The target is the acetolactate synthase small subunit from Kytococcus, possibly a single domain of it.

Target sequence: MKRHALSVTAENHPGVLTKVCGLFATRDANIQYLAAAPTLQKGVSHMTIVVRANDQFDVEDLITHVEQVPHVVAVEAIDDVDAVATELQTTADRAPRTVGSLTQRAF

Starting antibody Fv, with heavy (HC) and light (LC) chains each numbered sequentially: VH: EVQLVESGGGLVQPGGSLRLSCAASGFKLRTKTMHWVRQAPGKGLEWVSAILTGKGITYYADSVKGRFTISRDNSKNTLYLQMNSLRAEDTAVYYCARNFAGPSDSFGTFDVWGQGTLVTVSS VL: DIQMTQSPSSLSASVGDRVTITCQASQDISNRLNWYQQKPGKAPKLLIYDASKLKTGVPSRFSGSGSGTDFTFTISSLQPEDIATYYCQQYYSLPLTFGQGTKVEIK

A model of the two together, with the target as the first chain:
């Protein structure tokens, strides 16, 4: 299983994120990280998607199909997947953890 | 190894034309936003043009708009800059540069550069 | 256009010295600032993006800080191979613009 990362720029419009994510699902690609945020251009958002997929996964084919989704402006491959995943994981780890999770709580 | 190699620079008279090429290796050009950036001799860096992936939307600096055209041929993995109506102030080393794609919007961050090709516009 | 002003224009320092370069933007650019190193006769090399994030493979003696209009680039312990011109560059809006550069030399 290998990881792949995409940078997707799209106009804000209902259903764009759903259509993009669906293209991963039809290729048996498991989304490990997903971040979406507005850009500084009004009406434009950026998405970062990290997926884990098998050796038969064709990232260029996925890019081709994502580019065809209405309102998608650009799709780029991310080379340093591990650096991106680390940054996204660091953001997730800053979320508050509740007392009572499955970790060391016996005392 | 990711590399960019520019070619096509040379001496040209004012009003002339020149086409620069940038051969990419180690990655597929179709998957990356690409830029041209120039540096006049002994001067700083000036952004010239960009071409996005997908639909291939293009952007230009005002100083070159209408005279320069950025394009690419994905089958040859090569980026181009067509320069028309050249002026003395276009004299520079021209770099192709690859846009960095990171965890957030990073359009305009240049992670890989070629070694550059010199364009001299002189009588 | 957003103007980027670097200080100083040049400096000389000894090996092991702490070197500081500043960059001022003509308007608020958030954290949309990069730092590049350019050695004589060579293309620029990305060192720092998003004002403070170190590009993979860049030595930890390089760092950046700031947001808004005032940015700082630091070499914690200058090495002989750090002789170069350093550029800041904003990517907040088009046209993308660079500072005029700071030439760093060894005494």
């Amino acid at each position: 299983m290998k990881r792949h990362a995409l940078s997707v720029t799209a106009e804000n419009h209902p259903g764009v994120l759903t259509k993009v994510c669906g293209l991963f699902a039809t290729r048996d690609a498991n989304i490990q990280y997903l971040a979406a945020a507005p850009t500084l251009q009004k009406g434009v958002s950026h998405m970062t998607i990290v997926v884990r997929a098998n050796d038969q996964f064709d990232v260029e084919d996925l890019i081709t199909h994502v580019e065809q989704v209405p309102h998608v402006v650009a799709v780029e491959a991310i080379d340093d997947v591990d650096a991106v995943a680390t940054e996204l994981q660091t953001t997730a780890d800053r979320a508050p953890r509740t007392v009572g999770s499955l970790t060391q709580r016996a005392f | 190894e990711v590399q960019l190699v520019e070619s096509g620079g040379g001496l040209v008279q004012p009003g002339g034309s020149l086409r620069l090429s940038c051969a990419a290796s180690g990655f597929k050009l179709r998957t990356k936003t690409m830029h041209w950036v120039r540096q006049a001799p002994g001067k700083g860096l000036e952004w010239v043009s960009a071409i996005l992936t997908g639909k291939g939307i293009t952007y230009y600096a005002d100083s070159v708009k209408g005279r320069f055209t950025i394009s690419r041929d994905n089958s040859k993995n090569t980026l181009y800059l067509q320069m028309n109506s050249l002026r003395a102030e276009d004299t520079a080393v021209y770099y192709c540069a690859r846009n960095f794609a990171g965890p957030s919007d990073s359009f305009g961050t240049f992670d890989v550069w070629g070694q550059g090709t010199l364009v001299t516009v002189s009588s | 256009d957003i103007q980027m002003t670097q200080s100083p224009s040049s400096l000389s320092a000894s090996v092991g010295d702490r070197v500081t370069i500043t960059c001022q933007a003509s308007q608020d650019i958030s954290n949309r600032l990069n730092w590049y190193q350019q050695k004589p006769g060579k293309a620029p090399k990305l060192l720092i993006y998003d004002a403070s994030k170190l590009k993979t493979g860049v030595p930890s003696r390089f760092s950046g800080s700031g947001s808004g209009t005032d940015f700082t680039f630091t070499i914690s312990s200058l090495q002989p191979e750090d002789i170069a011109t350093y550029y800041c560059q904003q990517y907040y809006s088009l046209p993308l613009t660079f500072g005029q550069g700071t030439k760093v030399e060894i005494k």

All structures and outcomes here reflect a model's prediction of the interface, not an experiment.

Design 1 combines HC Pro103Val, HC Asp105Gly and LC Arg32Tyr and is predicted to weaken binding. Val103 keeps proline's packing against target Val84 and Glu87 and adds Leu88, but its backbone hydrogen bond moves from target Thr48 to His46. Gly105 gives up aspartate's packing on target Thr39 and His46 and its backbone bond to His46. Tyr32, like arginine, rests on target Leu40. Contacts also shift elsewhere, and no single edit can be blamed.

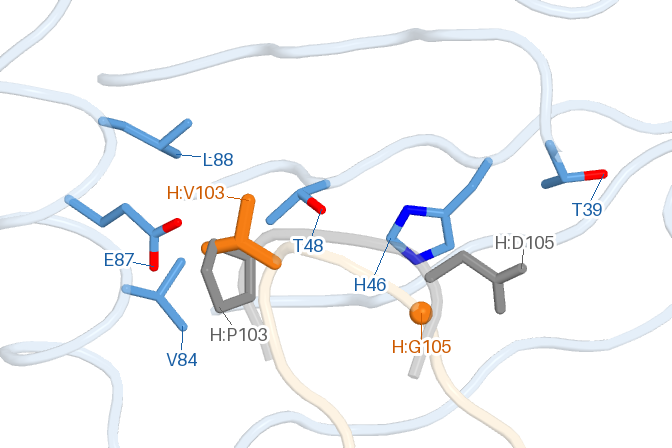
HC Pro103Val and Asp105Gly near target Thr39, His46, Thr48 and Val84, with old side chains gray, new ones orange and target residues blue. Here and below, any dashes link polar atoms that lie close in one sampled model; the text counts only contacts that most of the models share.

Design 2, with HC Lys55Asn and Asp105Gly, is expected to be a much weaker binder than the starting Fv, still the working design. Lys55 normally hydrogen-bonds to the backbone of target Val72, which the shorter asparagine may not reach, and glycine again removes the side chain lying against target Thr39 and His46. The variant has no reliable pose, so these explanations are tentative.

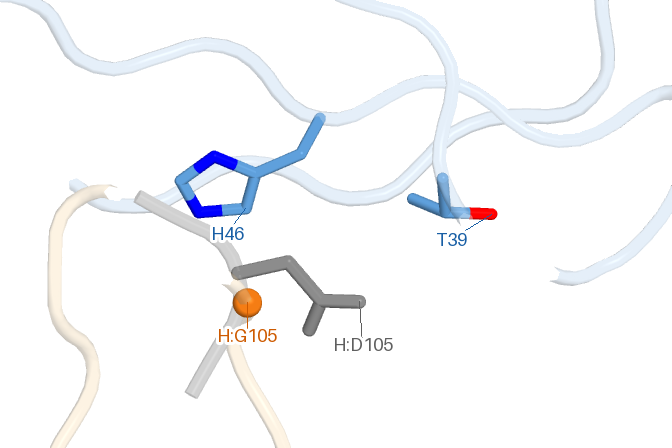
HC Asp105Gly beside target Thr39 and His46, with the variant overlaid on the earlier pose.

In design 3, HC Lys32Asn and Pro103Asp are predicted to impair binding severely. Lys32 forms a salt bridge with target Asp79 and hydrogen-bonds to the Ala77 backbone. The complex becomes too uncertain to read, but asparagine cannot supply that charge, and Asp103 would put an acid beside target Val84 and Glu87.

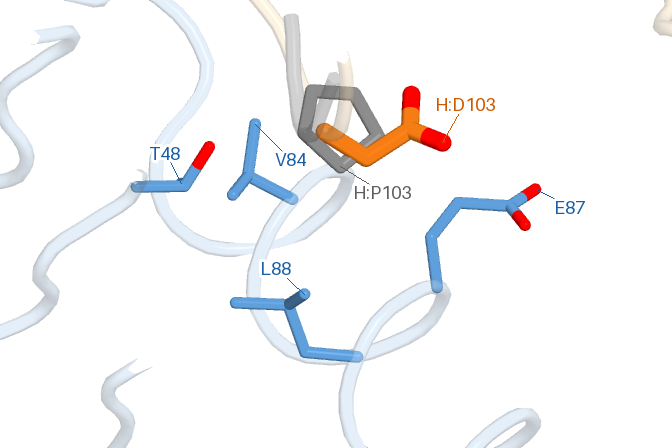
HC Pro103Asp with target Thr48, Val84, Glu87 and Leu88.

Design 4 carries HC Ala101Pro, Gly102Asp and Asp105His and is also expected to be a far weaker binder. In the working design, Ala101 packs against target Ile78, Gly102 skims His46, Thr48, Ile78 and Val84, and Asp105 lies on Thr39 and His46. No dependable pose emerges; added bulk or a stiffer backbone may disrupt this stretch of CDR-H3.

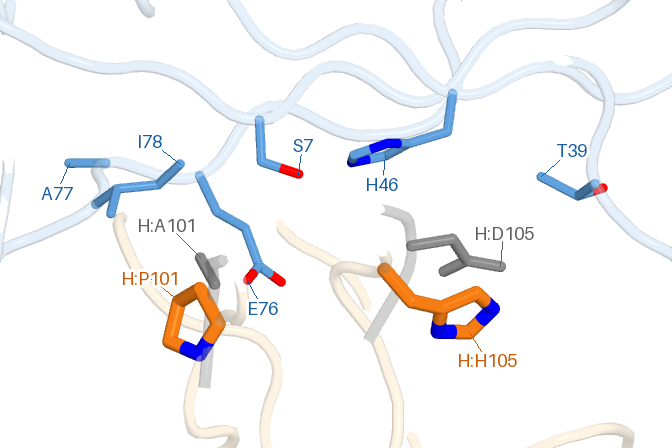
HC Ala101Pro and Asp105His near target Thr39, His46 and Ile78.

Design 5 makes one edit, LC Arg32Ile, which is predicted to weaken binding. Arginine in CDR-L1 packs against target Leu40, whereas isoleucine only grazes it. A hydrophobic residue might seem a natural partner for leucine, but this shorter, branched one apparently lacks the reach.

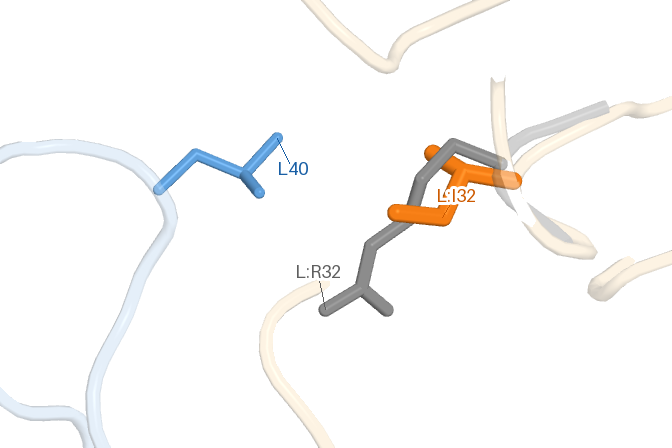
LC Arg32Ile beside target Leu40.

HC Gly102Leu, in design 6, is predicted to impair binding sharply. Glycine sits close to target His46, Thr48, Ile78 and Val84, and with leucine the Fv has no credible placement. The position probably lacks room for a side chain or needs glycine's backbone freedom, which would also fit the result with Asp102 in design 4.

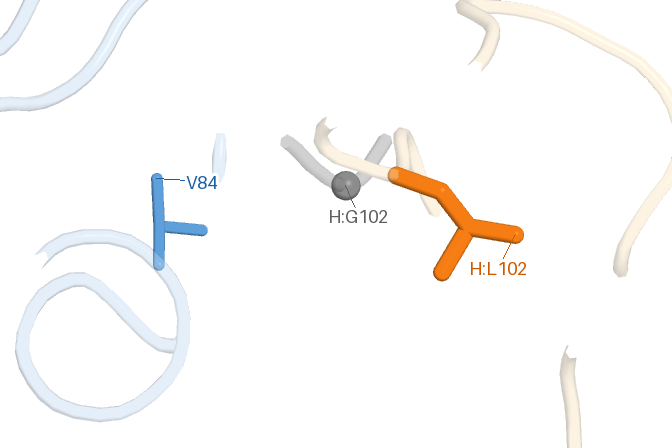
HC Gly102Leu next to target Val84.

With HC Gly54Glu and Ala101Ser, design 7 is expected to be a much weaker binder. The Gly54 backbone in CDR-H2 hydrogen-bonds to target Glu67, so glutamate would bring like charges together. Serine would add a hydroxyl where alanine meets the nonpolar target Ile78. Both are plausible costs, although the pose is unresolved.

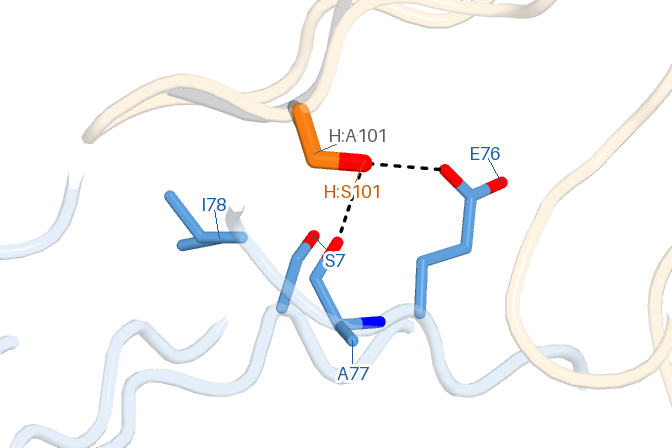
HC Ala101Ser among target Ser7, Glu76, Ala77 and Ile78.

Design 8 introduces HC Thr31Phe and is predicted to strengthen binding. Phenylalanine in CDR-H1 retains threonine's backbone-to-backbone hydrogen bond with target Ala77 and adds packing against the target helix at Glu60 and Ile63. Covering this surface with a nonpolar ring appears to outweigh the loss of HC Leu52 and Thr53 contacts with target Ala74 and Val75. This becomes the working design.

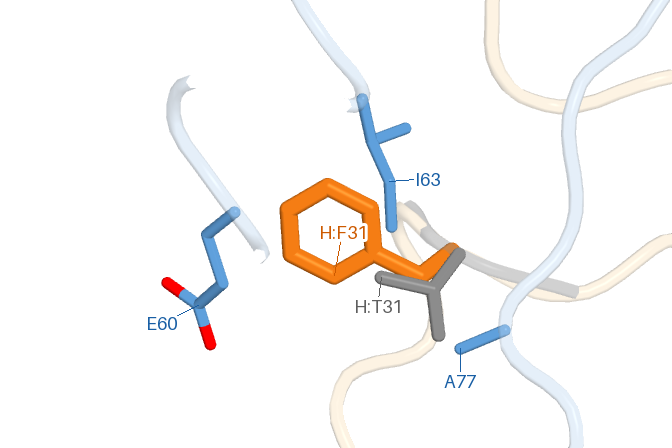
HC Thr31Phe with target Glu60, Ile63 and Ala77.

In design 9, HC Ser104Gly is predicted to leave binding essentially unchanged. Both residues make only glancing contact with target His46 and Thr48, suggesting that the serine hydroxyl contributes little. The edit is not kept.

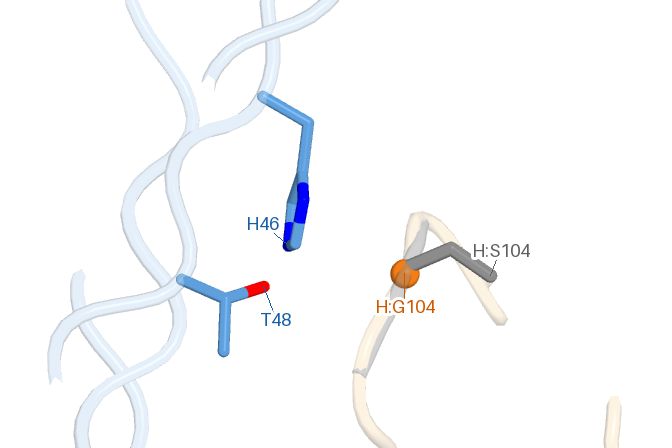
HC Ser104Gly near target His46 and Thr48.

Design 10 brings together HC Arg30Asp, HC Gly54Arg and LC Tyr49Gly and is predicted to weaken binding greatly. Arg30's salt bridge to target Glu67 disappears, and aspartate finds no stable partner. Arg54 hydrogen-bonds to target Thr64 and packs on Glu67, which glycine only brushed. Gly49 loses tyrosine's faint contact with target Glu87, and LC Thr56 stops bonding to target Asp80. Charge reversal beside an acidic helix is a likely cost, though it is not isolated.

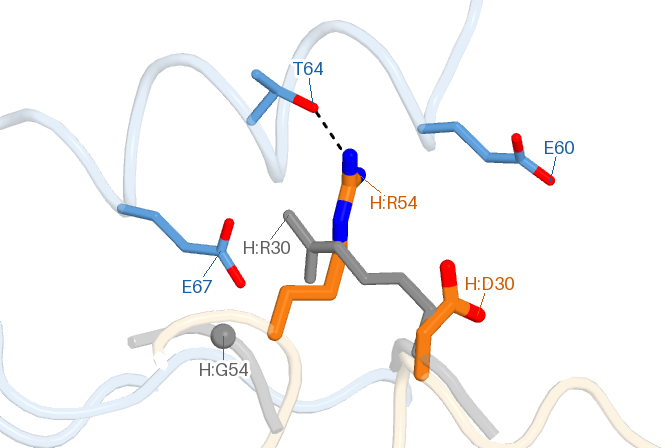
HC Gly54Arg and Arg30Asp with target Glu60, Thr64 and Glu67.

HC Phe31Asn and Ala101Glu are predicted to impair binding heavily in design 11, whose pose is unreliable. Asparagine removes the ring that covers target Glu60 and Ile63. Glutamate places a larger, charged group where alanine fits against target Ile78, near the acidic Glu76. Either could explain the decline.

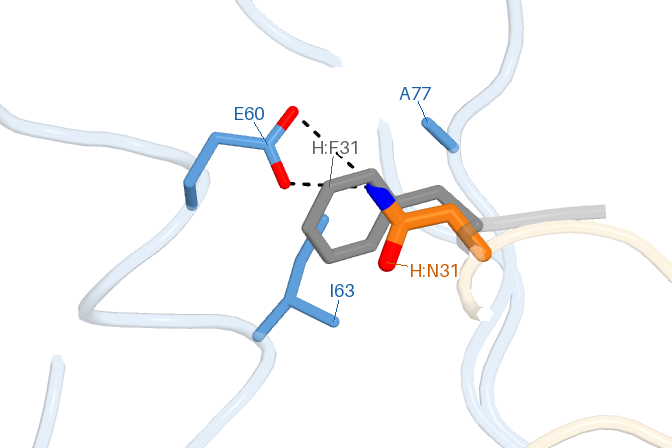
HC Phe31Asn beside target Glu60, Ile63 and Ala77.

Design 12, carrying HC Lys55Arg and Ser106His, is expected to be a stronger binder. Arginine preserves lysine's hydrogen bond to the target Val72 backbone, and neither residue at HC 106 makes steady contact, so the edited sites do not explain the gain. Elsewhere, HC Leu52 regains its packing on target Ala74, HC Thr53 again bonds to the target Val75 backbone, and HC Ala101 packs on target Glu76. Both edits enter the working design.

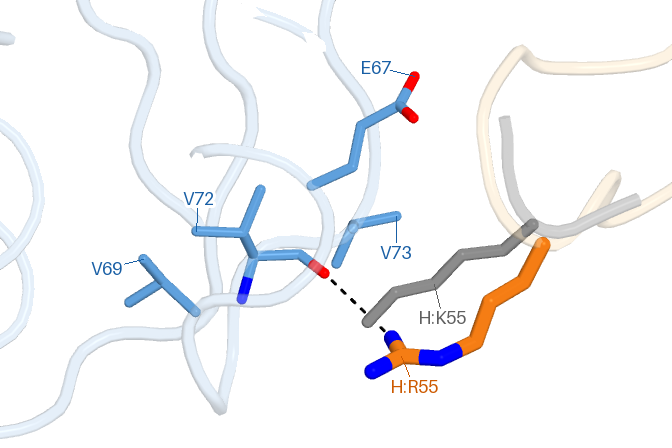
HC Lys55Arg near target Glu67, Val69, Val72 and Val73.

Design 13 tests HC Pro103Val alone and is expected to bind about as well as the working design. Valine reproduces proline's backbone bond to target Thr48 and its packing on Val84, Glu87 and Leu88. HC Gly102 gains a backbone bond to target Thr48, while HC Ala101 loses target Ile78. Either compact nonpolar residue seems to fit, and proline is retained.

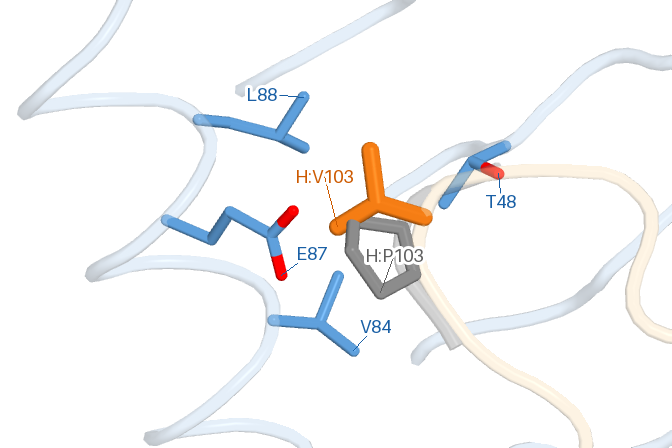
HC Pro103Val with target Thr48, Val84, Glu87 and Leu88.

In design 14, HC Thr33Asn, HC Asp105Asn and LC Thr56His are predicted to improve binding. Asn33 keeps threonine's backbone and side-chain hydrogen bonds to target Glu76 and also packs against it, and HC Asn99 now bonds to the same glutamate. Asn105 stays on target His46 but leaves Thr39. His56, like threonine, scarcely reaches target Asp80, and LC Arg32 no longer packs on target Leu40. Closer engagement of Glu76, or less negative charge facing an acidic target, may be responsible. The edits cannot be separated, and all are carried forward.

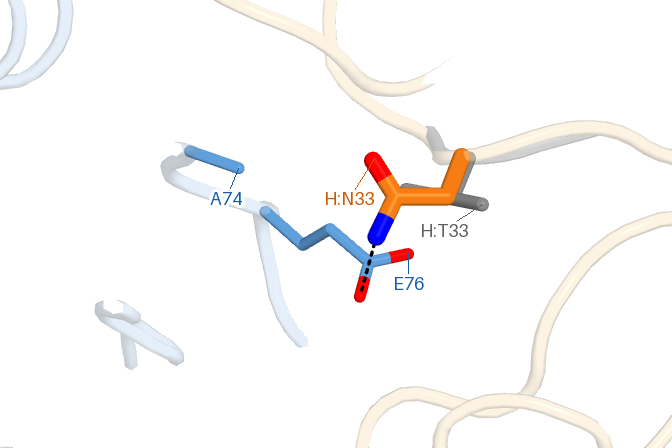
HC Thr33Asn beside target Ala74 and Glu76.

Design 15 pairs HC Phe31His with the reversion HC Asn33Thr and is expected to be a far weaker binder. Histidine keeps the ring packing on target Glu60, Ile63 and Ala77 and adds a hydrogen bond to Glu60, which also gains a salt bridge from HC Arg30. Thr33 still bonds to target Glu76, but the packing there and the HC Asn99 bond are lost. The contacts hardly account for so large a drop; a more polar ring may suit target Ile63 poorly.

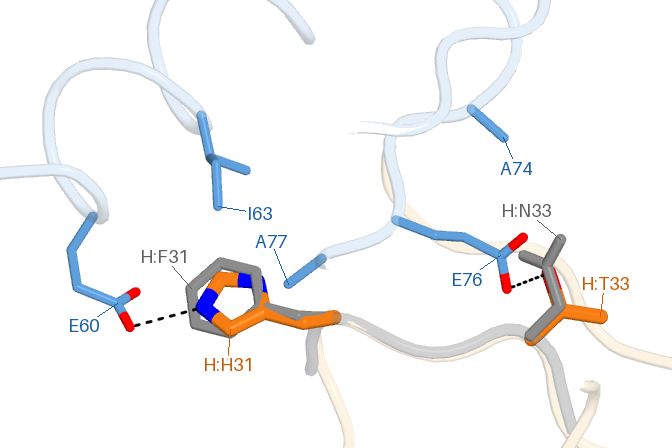
HC Phe31His and Asn33Thr with target Glu60, Ile63, Glu76 and Ala77.

Design 16, with HC Pro103Val and Asn105Pro, is predicted to weaken binding. Valine again preserves proline's contacts, and Pro105 packs on target Thr39 as well as His46, so lost contacts are not the explanation. Because Val103 was neutral in design 13, the constrained backbone of Pro105 is the likelier cause, although the backgrounds differ.

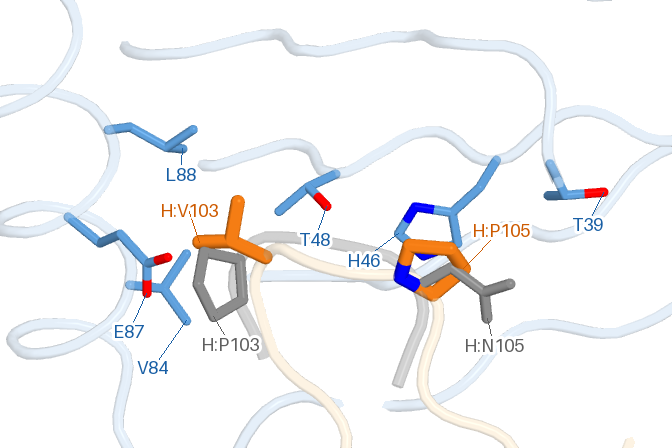
HC Pro103Val and Asn105Pro near target Thr39, His46, Thr48 and Leu88.

Design 14 is the best overall and is expected to be a much stronger binder than the starting Fv, with a confidently modelled interface. It carries HC Thr31Phe, Thr33Asn, Lys55Arg, Asp105Asn and Ser106His, plus LC Thr56His.

Final sequences: VH: EVQLVESGGGLVQPGGSLRLSCAASGFKLRFKNMHWVRQAPGKGLEWVSAILTGRGITYYADSVKGRFTISRDNSKNTLYLQMNSLRAEDTAVYYCARNFAGPSNHFGTFDVWGQGTLVTVSS VL: DIQMTQSPSSLSASVGDRVTITCQASQDISNRLNWYQQKPGKAPKLLIYDASKLKHGVPSRFSGSGSGTDFTFTISSLQPEDIATYYCQQYYSLPLTFGQGTKVEIK

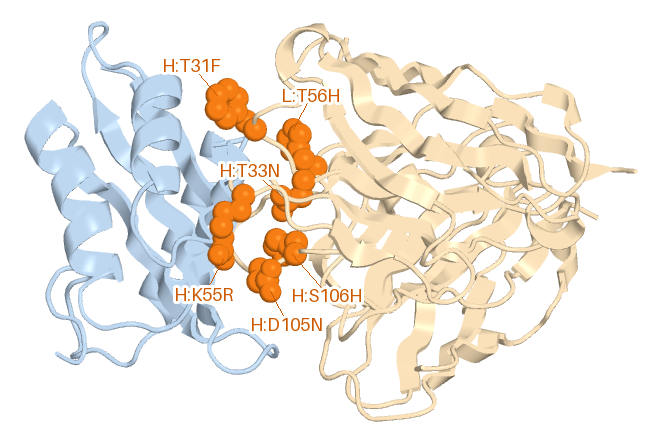
The final complex, with the target pale blue, the binder pale orange and side chains that differ from the start as orange spheres.

The predictions favor a binder that meets this target's acidic residues with positive or neutral polar groups. HC Lys28 and Arg30 pair with target Glu60 and Glu67, HC Lys32 and Arg98 with target Asp79, and LC Lys53 with target Glu87. HC Asn33 and Asn99 hydrogen-bond to target Glu76, while backbone bonds join HC 31 to target Ala77 and HC 103 to target Thr48.

The clearest single gain comes from phenylalanine at HC 31, covering target Glu60 and Ile63. The modelled interface also favors alanine and glycine at HC 101 and 102, and proline or valine at HC 103 against target Val84, Glu87 and Leu88.

The single edits to avoid are leucine at HC 102 and isoleucine at LC 32. With less certainty, because they appear only in combinations, the predictions also disfavor new acidic residues at HC 30, 54 and 101 to 103, polar replacements for HC Phe31, and glycine or proline at HC 105.